Q: How can an antibody cover a surface where greasy isoleucines, glycines with little to shield their backbone, and positively charged side chains lie close together?

A: That is the problem posed by this site on a DapH/DapD/GlmU-related protein from Bacteroidaceae. The complexes discussed here are computer models, and every binding outcome is a prediction drawn from them.

Q: The target sequence is: MDRRDCKKADRQHRNSAPVMIGDDCFIGAGTIILKGVTIGCRTIVGTDSVITKSLPADCIAGGNPCKVIKIRRPLNGC

The starting antibody Fv, numbered sequentially along each chain, is: VH: EVQLVESGGGLVQPGGSLRLSCAASGFTISDYGMHWVRQAPGKGLEWVAYINPDTNLTSYADSVKGRFTISADTSKNTAYLQMNSLRAEDTAVYYCARVPSEESTDMAYWGQGTLVTVSS VL: DIQMTQSPSSLSASVGDRVTITCRASQSILIEVAWYQQKPGKAPKLLIYSDDLLASGVPSRFSGSRSGTDFTLTISSLQPEDFATYYCQQTDALLLRFTFGQGTKVEIK

Co-folded model of the target and the binder:
């Protein structure tokens, strides 16, 4: 997904804005995630989405730009 | 205060076309998902189409895919259902419906419906 | 495509009866069910969403429940205004599919 995973380890030396994805997420094929975005735990993103802003936990999201379609009934926090 | 008013129904021959309108008031149509649902005379409810105008996501029931197109015009605060290649089994009352919140897909607000009759 | 099997297709009941209507969804952990009431000549009215949450203004005698893929609408004490047709609806917000059951007509016995 992020072809620069080794650069996440280098971030402290090269100044980048990492993508952070919580546990138990599903990210549909072809989705683009802009730098600096955080996706909360147990969030599901549909195919071919463009995620320009951080998403909360426990939601279903999609589209271009990606928006929350539905808040899921949360099970646990992160 | 939330109101939905369908229009554009009528009698049409098989193979013909109609465009249904769903005029919205009391809210901005681009903020909410919208559905079309139909009900043939004496029959049950059938979901037809969904649009999220802000994200351009759309979906269609298999029975209408390729023939019907849902759209929205934010400047007119109106959703549309373009129906092409109409068949007798498309005869129904067509309702538009709005979700209760920006982050939901349930059908909380409904219009009064408009009748489409497809017959020779 | 996704199927919702609703039962019974009709039932007869008296005022004060406990009424139970059942829907079975095709398999999916992401499926939620909504329930609608429709009276003749009127648009449907949302009763229950997210399996068991009561919509605004709906009397507490209505309740929903879920067991696996089996979903139940219960009317604890049927009132004269509850004679109507009830529909379950499977909602899948990931696939954007929203399938109604066939309906259950609740009639005076």
């Amino acid at each position: 997904m992020d072809r620069r995973d080794c650069k996440k380890a280098d971030r402290q030396h090269r100044n980048s804005a990492p993508v952070m994805i919580g546990d138990d997420c599903f990210i549909g094929a072809g989705t683009i995630i802009l730098k600096g975005v955080t996706i909360g735990c147990r969030t599901i993103v549909g195919t071919d989405s463009v995620i320009t802003k951080s998403l909360p936990a426990d939601c279903i999201a999609g589209g271009n730009p990606c928006k929350v379609i539905k808040i899921r009934r949360p099970l646990n926090g992160c | 205060e939330v109101q939905l008013v369908e229009s554009g129904g009528g009698l049409v021959q098989p193979g013909g076309s109609l465009r249904l309108s769903c005029a919205a008031s009391g809210f901005t149509i681009s903020d909410y998902g919208m559905h079309w649902v139909r009900q043939a005379p004496g029959k049950g409810l059938e979901w037809v189409a969904y649009i999220n105008p802000d994200t351009n996501l759309t979906s269609y029931a298999d029975s209408v895919k390729g023939r019907f197109t849902i759209s929205a015009d934010t400047s007119k605060n109106t959703a549309y259902l373009q129906m092409n290649s109409l068949r007798a089994e498309d005869t129904a009352v067509y309702y538009c419906a709005r979700v209760p919140s920006e982050e939901s897909t349930d059908m909380a607000y409904w219009g009064q419906g408009t009748l489409v009759t497809v017959s020779s | 495509d996704i199927q919702m099997t609703q039962s019974p297709s009709s039932l007869s009941a008296s005022v004060g009866d406990r009424v139970t209507i059942t829907c079975r969804a095709s398999q999916s952990i992401l499926i939620e069910v909504a329930w609608y009431q429709q009276k003749p000549g009127k648009a449907p009215k949302l009763l229950i969403y997210s399996d068991d949450l009561l919509a605004s203004g709906v009397p507490s005698r209505f309740s929903g429940s879920r067991s696996g893929t089996d979903f139940t609408l219960t009317i604890s004490s049927l009132q004269p205004e509850d004679f109507a047709t009830y529909y379950c609806q499977q909602t899948d917000a990931l696939l954007l599919r929203f399938t109604f059951g066939q309906g259950t007509k609740v009639e005076i016995k």

How do they meet?

A: Heavy-chain CDR-H3 hydrogen-bonds to the backbone of the target strand carrying I69 and I71, while light-chain loops cover target I44 and I60. Heavy-chain D54 and light-chain E32 and D52 form salt bridges with target K67, K70 and R73, respectively. Each variant is compared with the baseline, the best design so far.

Q: What does heavy-chain T105F, in CDR-H3, do?

A: It gives a large predicted loss. The threonine only grazes target I69 and K70, and with phenylalanine no reliable binding arrangement emerges. A ring may be too bulky beside the loop's backbone hydrogen bonds.

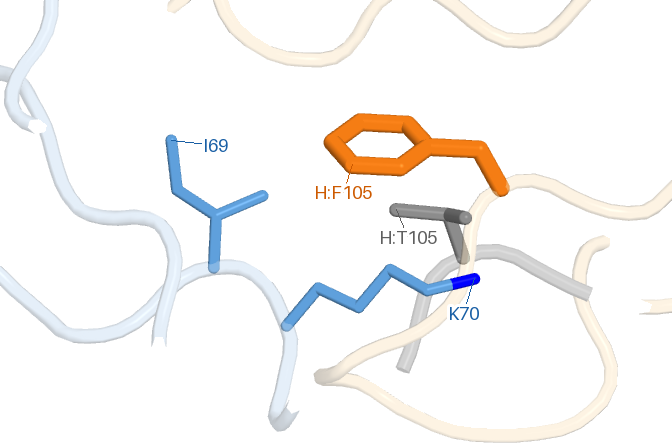
Heavy-chain T105F near target I69 and K70, with the old side chain gray, the new one orange and target residues blue. Throughout, dashed lines are the polar contacts of just the one model drawn; the text follows the consensus of the predictions, so the two can differ.

Q: What about light-chain L96Y, in CDR-L3?

A: This is a predicted gain and becomes the baseline. Leucine rests against target I69. Tyrosine keeps that contact, extends over target G46, T47 and G62, and hydrogen-bonds to S49 and the backbone of G46 and T47. Heavy-chain T55 and N56 also gain hydrogen bonds to the backbone of target N64. A flat ring with a polar tip seems well matched to this glycine-rich patch.

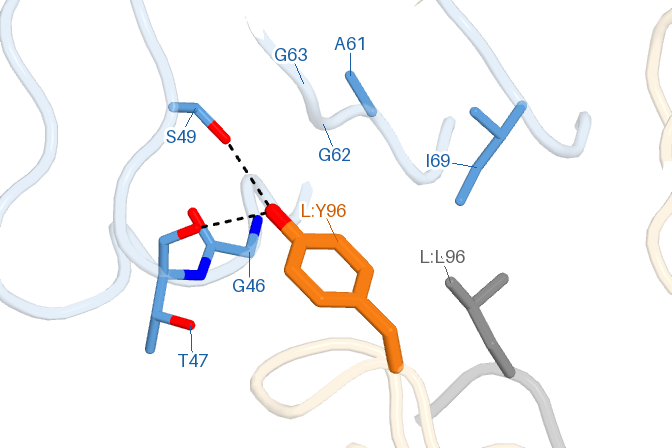
Light-chain L96Y with target G46, T47, S49, G62 and I69.

Q: How does light-chain Y96Q fare?

A: It is predicted to be severely damaging. The model cannot place the antibody with confidence. Glutamine can form hydrogen bonds, but probably cannot replace the ring's packing on target G62 and I69.

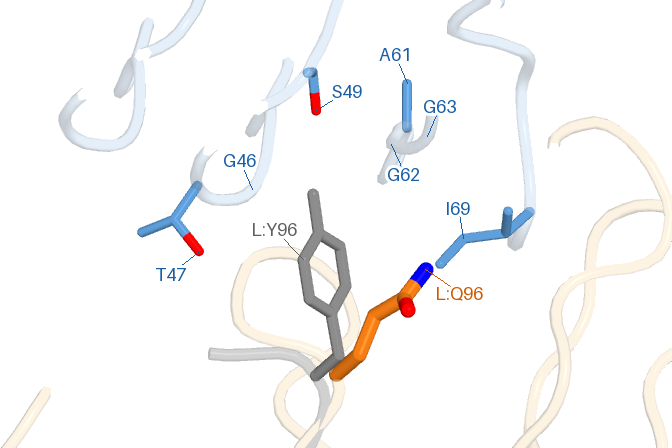
Light-chain Y96Q, overlaid on the baseline pose, near target G46, G62 and I69.

Q: And light-chain Y96R?

A: The predicted loss is large, with no dependable pose. Arginine has the length to reach tyrosine's partners, but would put a charge against an uncharged patch on an already basic target.

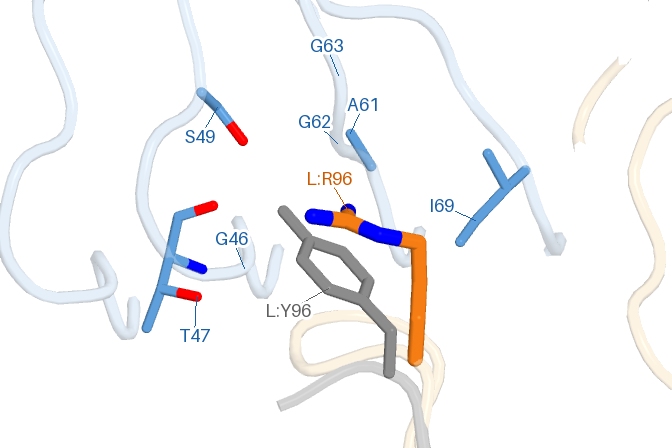
Light-chain Y96R, overlaid on the baseline pose, near target T47, S49 and I69.

Q: What happens with light-chain Y96E?

A: It too is predicted to be highly damaging, and the complex is left uncertain. Since both charges and a neutral amide fare badly, while leucine supports a defined complex, the position appears to need nonpolar bulk.

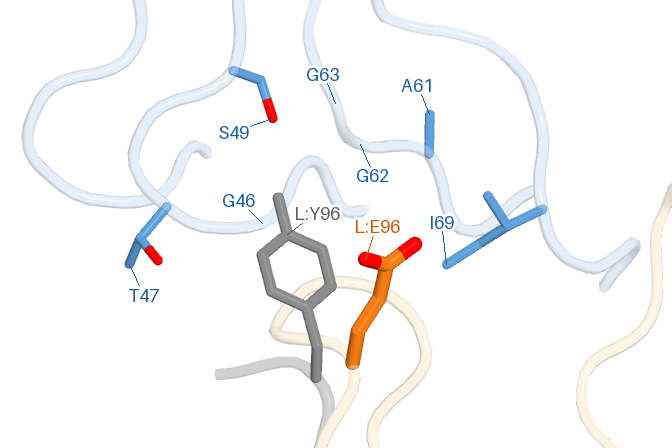
Light-chain Y96E, overlaid on the baseline pose, near target G46, T47 and S49.

Q: What does heavy-chain D54E do in CDR-H2?

A: It brings a predicted loss. Aspartate lies against target K67 and forms a salt bridge with it, whereas glutamate only brushes K67 and P65. Light-chain Y96 also stops packing against target T47. The charge is unchanged, so the extra methylene presumably misplaces the carboxylate.

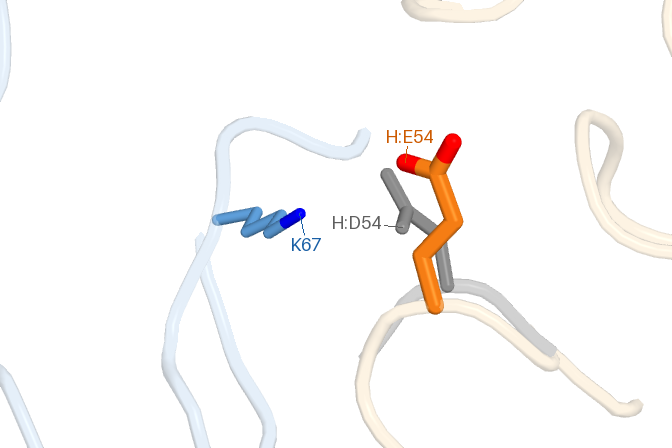
Heavy-chain D54E beside target K67.

Q: What about light-chain E32W, in CDR-L1, together with light-chain Y96T?

A: The pair is a large predicted loss, and no trustworthy arrangement is found. In the baseline, light-chain E32 bridges target K70 and R72, which tryptophan cannot do, and threonine is probably too short to cover tyrosine's patch. Either substitution, or both, could be responsible.

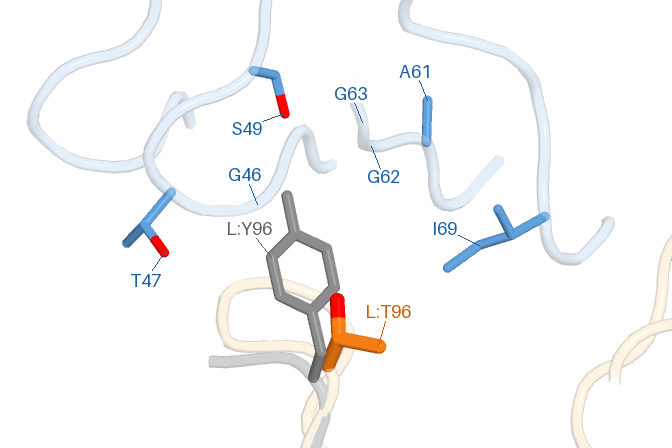
Light-chain Y96T, overlaid on the baseline pose, near target G46, G62 and I69.

Q: And heavy-chain T55V with light-chain L94I?

A: Together they are predicted to be advantageous, and both join the baseline. In CDR-H2, valine keeps threonine's contact with target K67 and its backbone hydrogen bond to N64, and adds packing on G63. In CDR-L3, isoleucine retains leucine's contact with target I44 and its backbone pairing with T47, and also reaches G28. Both new side chains are nonpolar and branched near the backbone, which may suit close approach to glycines, but their contributions cannot be separated.

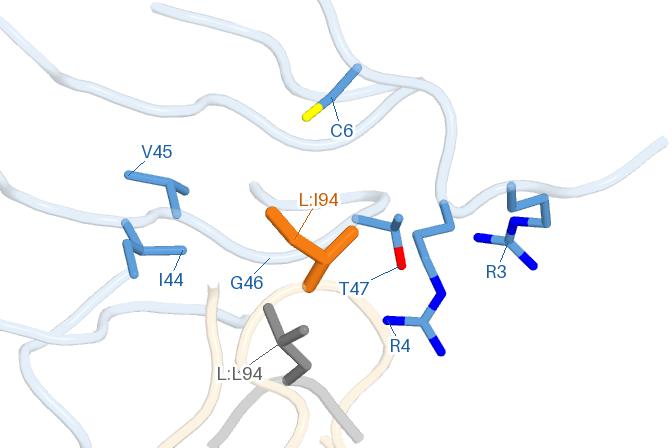
Light-chain L94I with target I44, G46 and T47.

Q: How does light-chain Y96F compare?

A: It is predicted to be damaging. Phenylalanine still covers target G46, G62 and I69, and picks up I60, but the hydrogen bonds to G46, T47 and S49 disappear. Light-chain I94 also shifts from target G28 and I44 to F26. The ring seems sufficient for a defined pose, with the hydroxyl improving the fit.

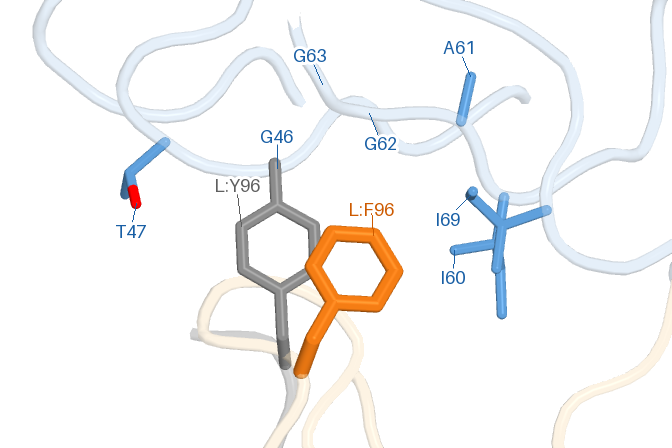
Light-chain Y96F with target G46, I60, G62 and I69.

Q: What does light-chain D52H do in CDR-L2?

A: It is predicted to be tolerated, with no clear change, so the baseline keeps aspartate. Histidine trades the salt bridge with target R73 for a hydrogen bond to that residue's backbone and contact with target L75, while light-chain L53 settles against R73. These contacts may offset the lost charge pair.

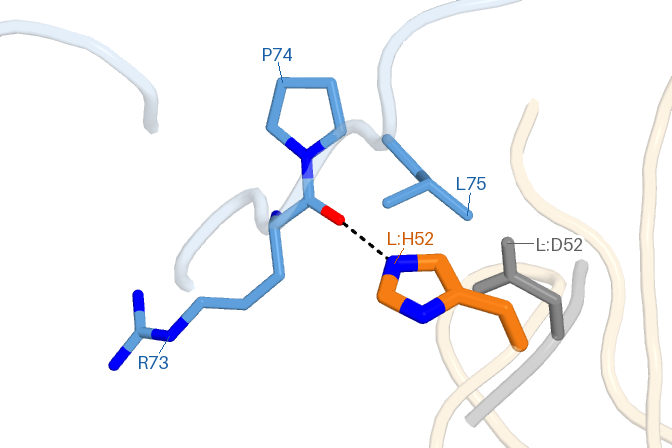
Light-chain D52H with target R73, P74 and L75.

Q: And light-chain E32V?

A: The predicted effect is neutral, and glutamate stays. Valine gives up the salt bridges to target K70 and R72 but packs against K70, while heavy-chain T105 loses touch with that lysine. Much of a lysine side chain is hydrocarbon, so nonpolar contact may substitute for charge pairing.

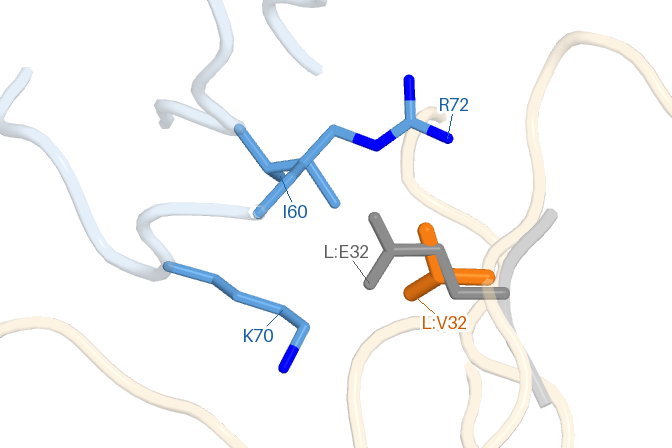
Light-chain E32V with target I60, K70 and R72.

Q: What about heavy-chain D54R?

A: This substitution yields a predicted gain and is carried forward. Aspartate's contacts with target K67 give way to a hydrogen bond from arginine to the backbone of target V68, and heavy-chain V55 gains contact with target G62. Arginine's length plausibly lets it reach a backbone carbonyl, to which neither aspartate nor glutamate can normally donate a hydrogen bond.

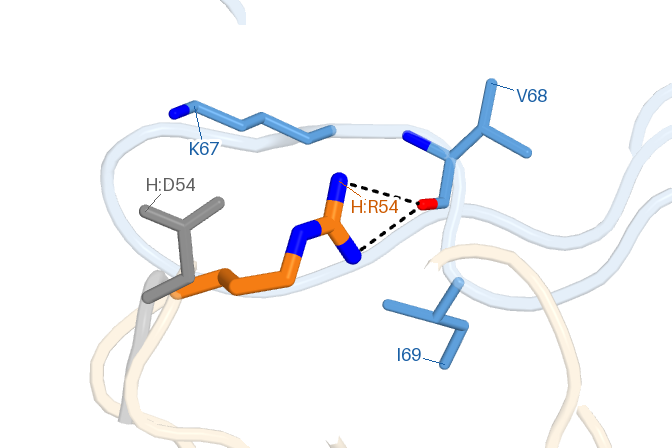
Heavy-chain D54R with target K67, V68 and I69.

Q: How does light-chain E32Q fare?

A: It is a predicted loss. The salt bridges to target K70 and R72 fade to glancing contacts. Heavy-chain T105 also loses target I69, and light-chain I29 loses target F26. Unlike valine, glutamine seems to surrender the charge without supplying packing in return.

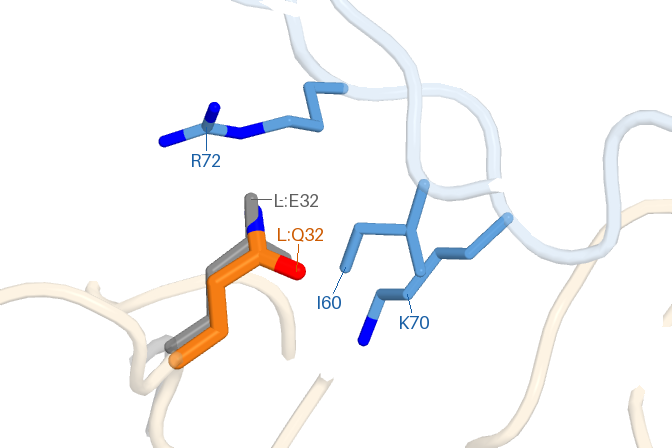
Light-chain E32Q with target I60, K70 and R72.

Q: What if light-chain E32Q is combined with light-chain L95I?

A: The combination is predicted to be strongly damaging. Glutamine again only skims the basic residues, and light-chain position 95, in CDR-L3, hardly meets target T47 as either leucine or isoleucine. Neighboring light-chain I94 moves from target G28 and I44 to F26. The predicted loss exceeds that of E32Q alone, suggesting that L95I adds harm here, perhaps by reshaping the loop.

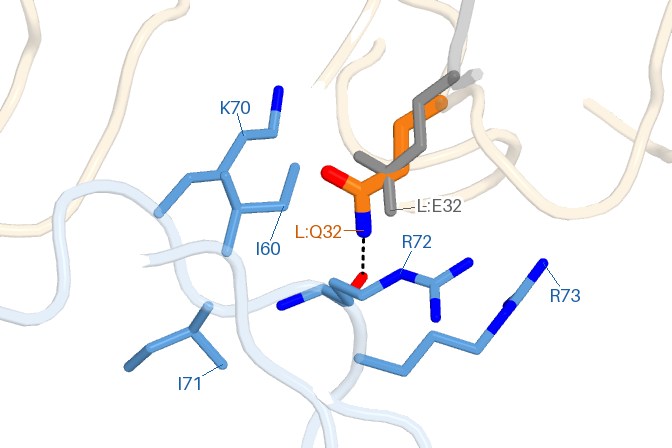
Light-chain E32Q with target K70, R72 and R73.

Q: What does heavy-chain D106G do in CDR-H3?

A: A large predicted loss follows. Aspartate forms a salt bridge with target K70, while glycine makes no lasting contact. Light-chain S50 picks up a hydrogen bond to that lysine, but heavy-chain E103 loses its backbone pairing with target I71, heavy-chain T105 leaves target I69, and light-chain E32 no longer bridges to target R72. Both the missing charge and glycine's flexibility could unsettle the loop.

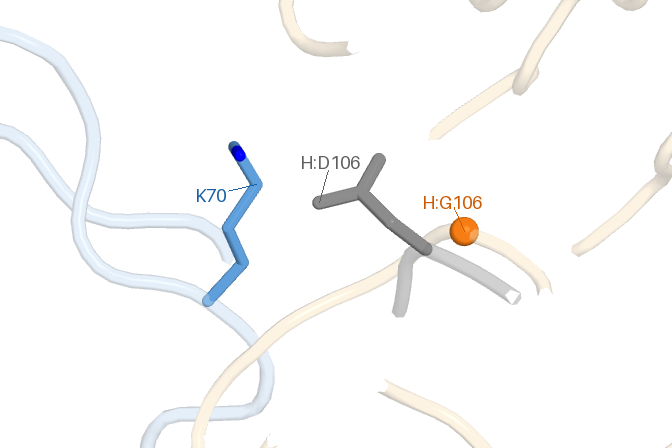
Heavy-chain D106G beside target K70.

Q: And light-chain A93Y with light-chain I94F, in CDR-L3?

A: The pair is predicted to be damaging. Alanine sits against target I44 and I60; tyrosine keeps I60 and adds packing and a hydrogen bond with K70. Phenylalanine spreads over target F26, I27, G28 and T47, but neither ring retains I44. Heavy-chain CDR-H3 also loses its backbone pairing with target I71 and the contacts from T105. The added bulk may displace that loop, though neither substitution can be singled out.

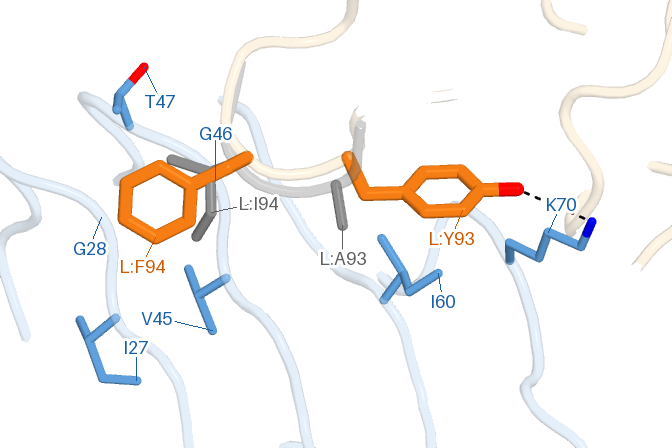
Light-chain A93Y and I94F with target G28, T47, I60 and K70.

Q: Which design comes out best overall?

A: It carries heavy-chain D54R and T55V with light-chain L94I and L96Y. It represents a large predicted gain over the start, although its interface is modeled with only moderate confidence.

Its sequence is: VH: EVQLVESGGGLVQPGGSLRLSCAASGFTISDYGMHWVRQAPGKGLEWVAYINPRVNLTSYADSVKGRFTISADTSKNTAYLQMNSLRAEDTAVYYCARVPSEESTDMAYWGQGTLVTVSS VL: DIQMTQSPSSLSASVGDRVTITCRASQSILIEVAWYQQKPGKAPKLLIYSDDLLASGVPSRFSGSRSGTDFTLTISSLQPEDFATYYCQQTDAILYRFTFGQGTKVEIK

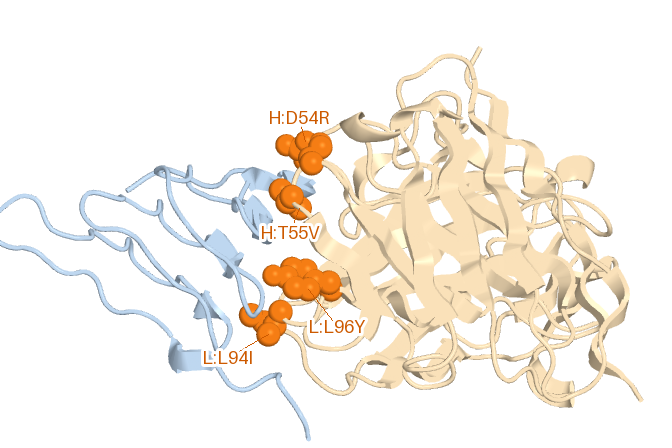
The whole final complex, with the target pale blue, the binder pale orange and side chains that differ from the start as orange spheres.

Q: What does this target want from a binder?

A: The predictions favor tyrosine at light-chain 96, combining nonpolar cover of target G62 and I69 with hydrogen bonds around G46, T47 and S49. They favor light-chain A93 and I94 against target I44, and valine at heavy-chain 55 against target G62 and G63, though these were only varied in pairs. Heavy-chain 54 does best as arginine reaching the target backbone.

Along the target's I69 to I71 strand, the models favor preserving CDR-H3's backbone hydrogen bonds, with compact heavy-chain T105 and acidic heavy-chain D106 facing target K70. Other salt bridges appear negotiable when new contacts replace them: light-chain 32 accepts glutamate or valine, and light-chain 52 aspartate or histidine.

The predictions argue against charged or flexible polar side chains at light-chain 96, glutamine at light-chain 32, especially with L95I, and paired aromatic rings at light-chain 93 and 94. On the heavy chain, they disfavor glutamate at 54, phenylalanine at 105 and glycine at 106.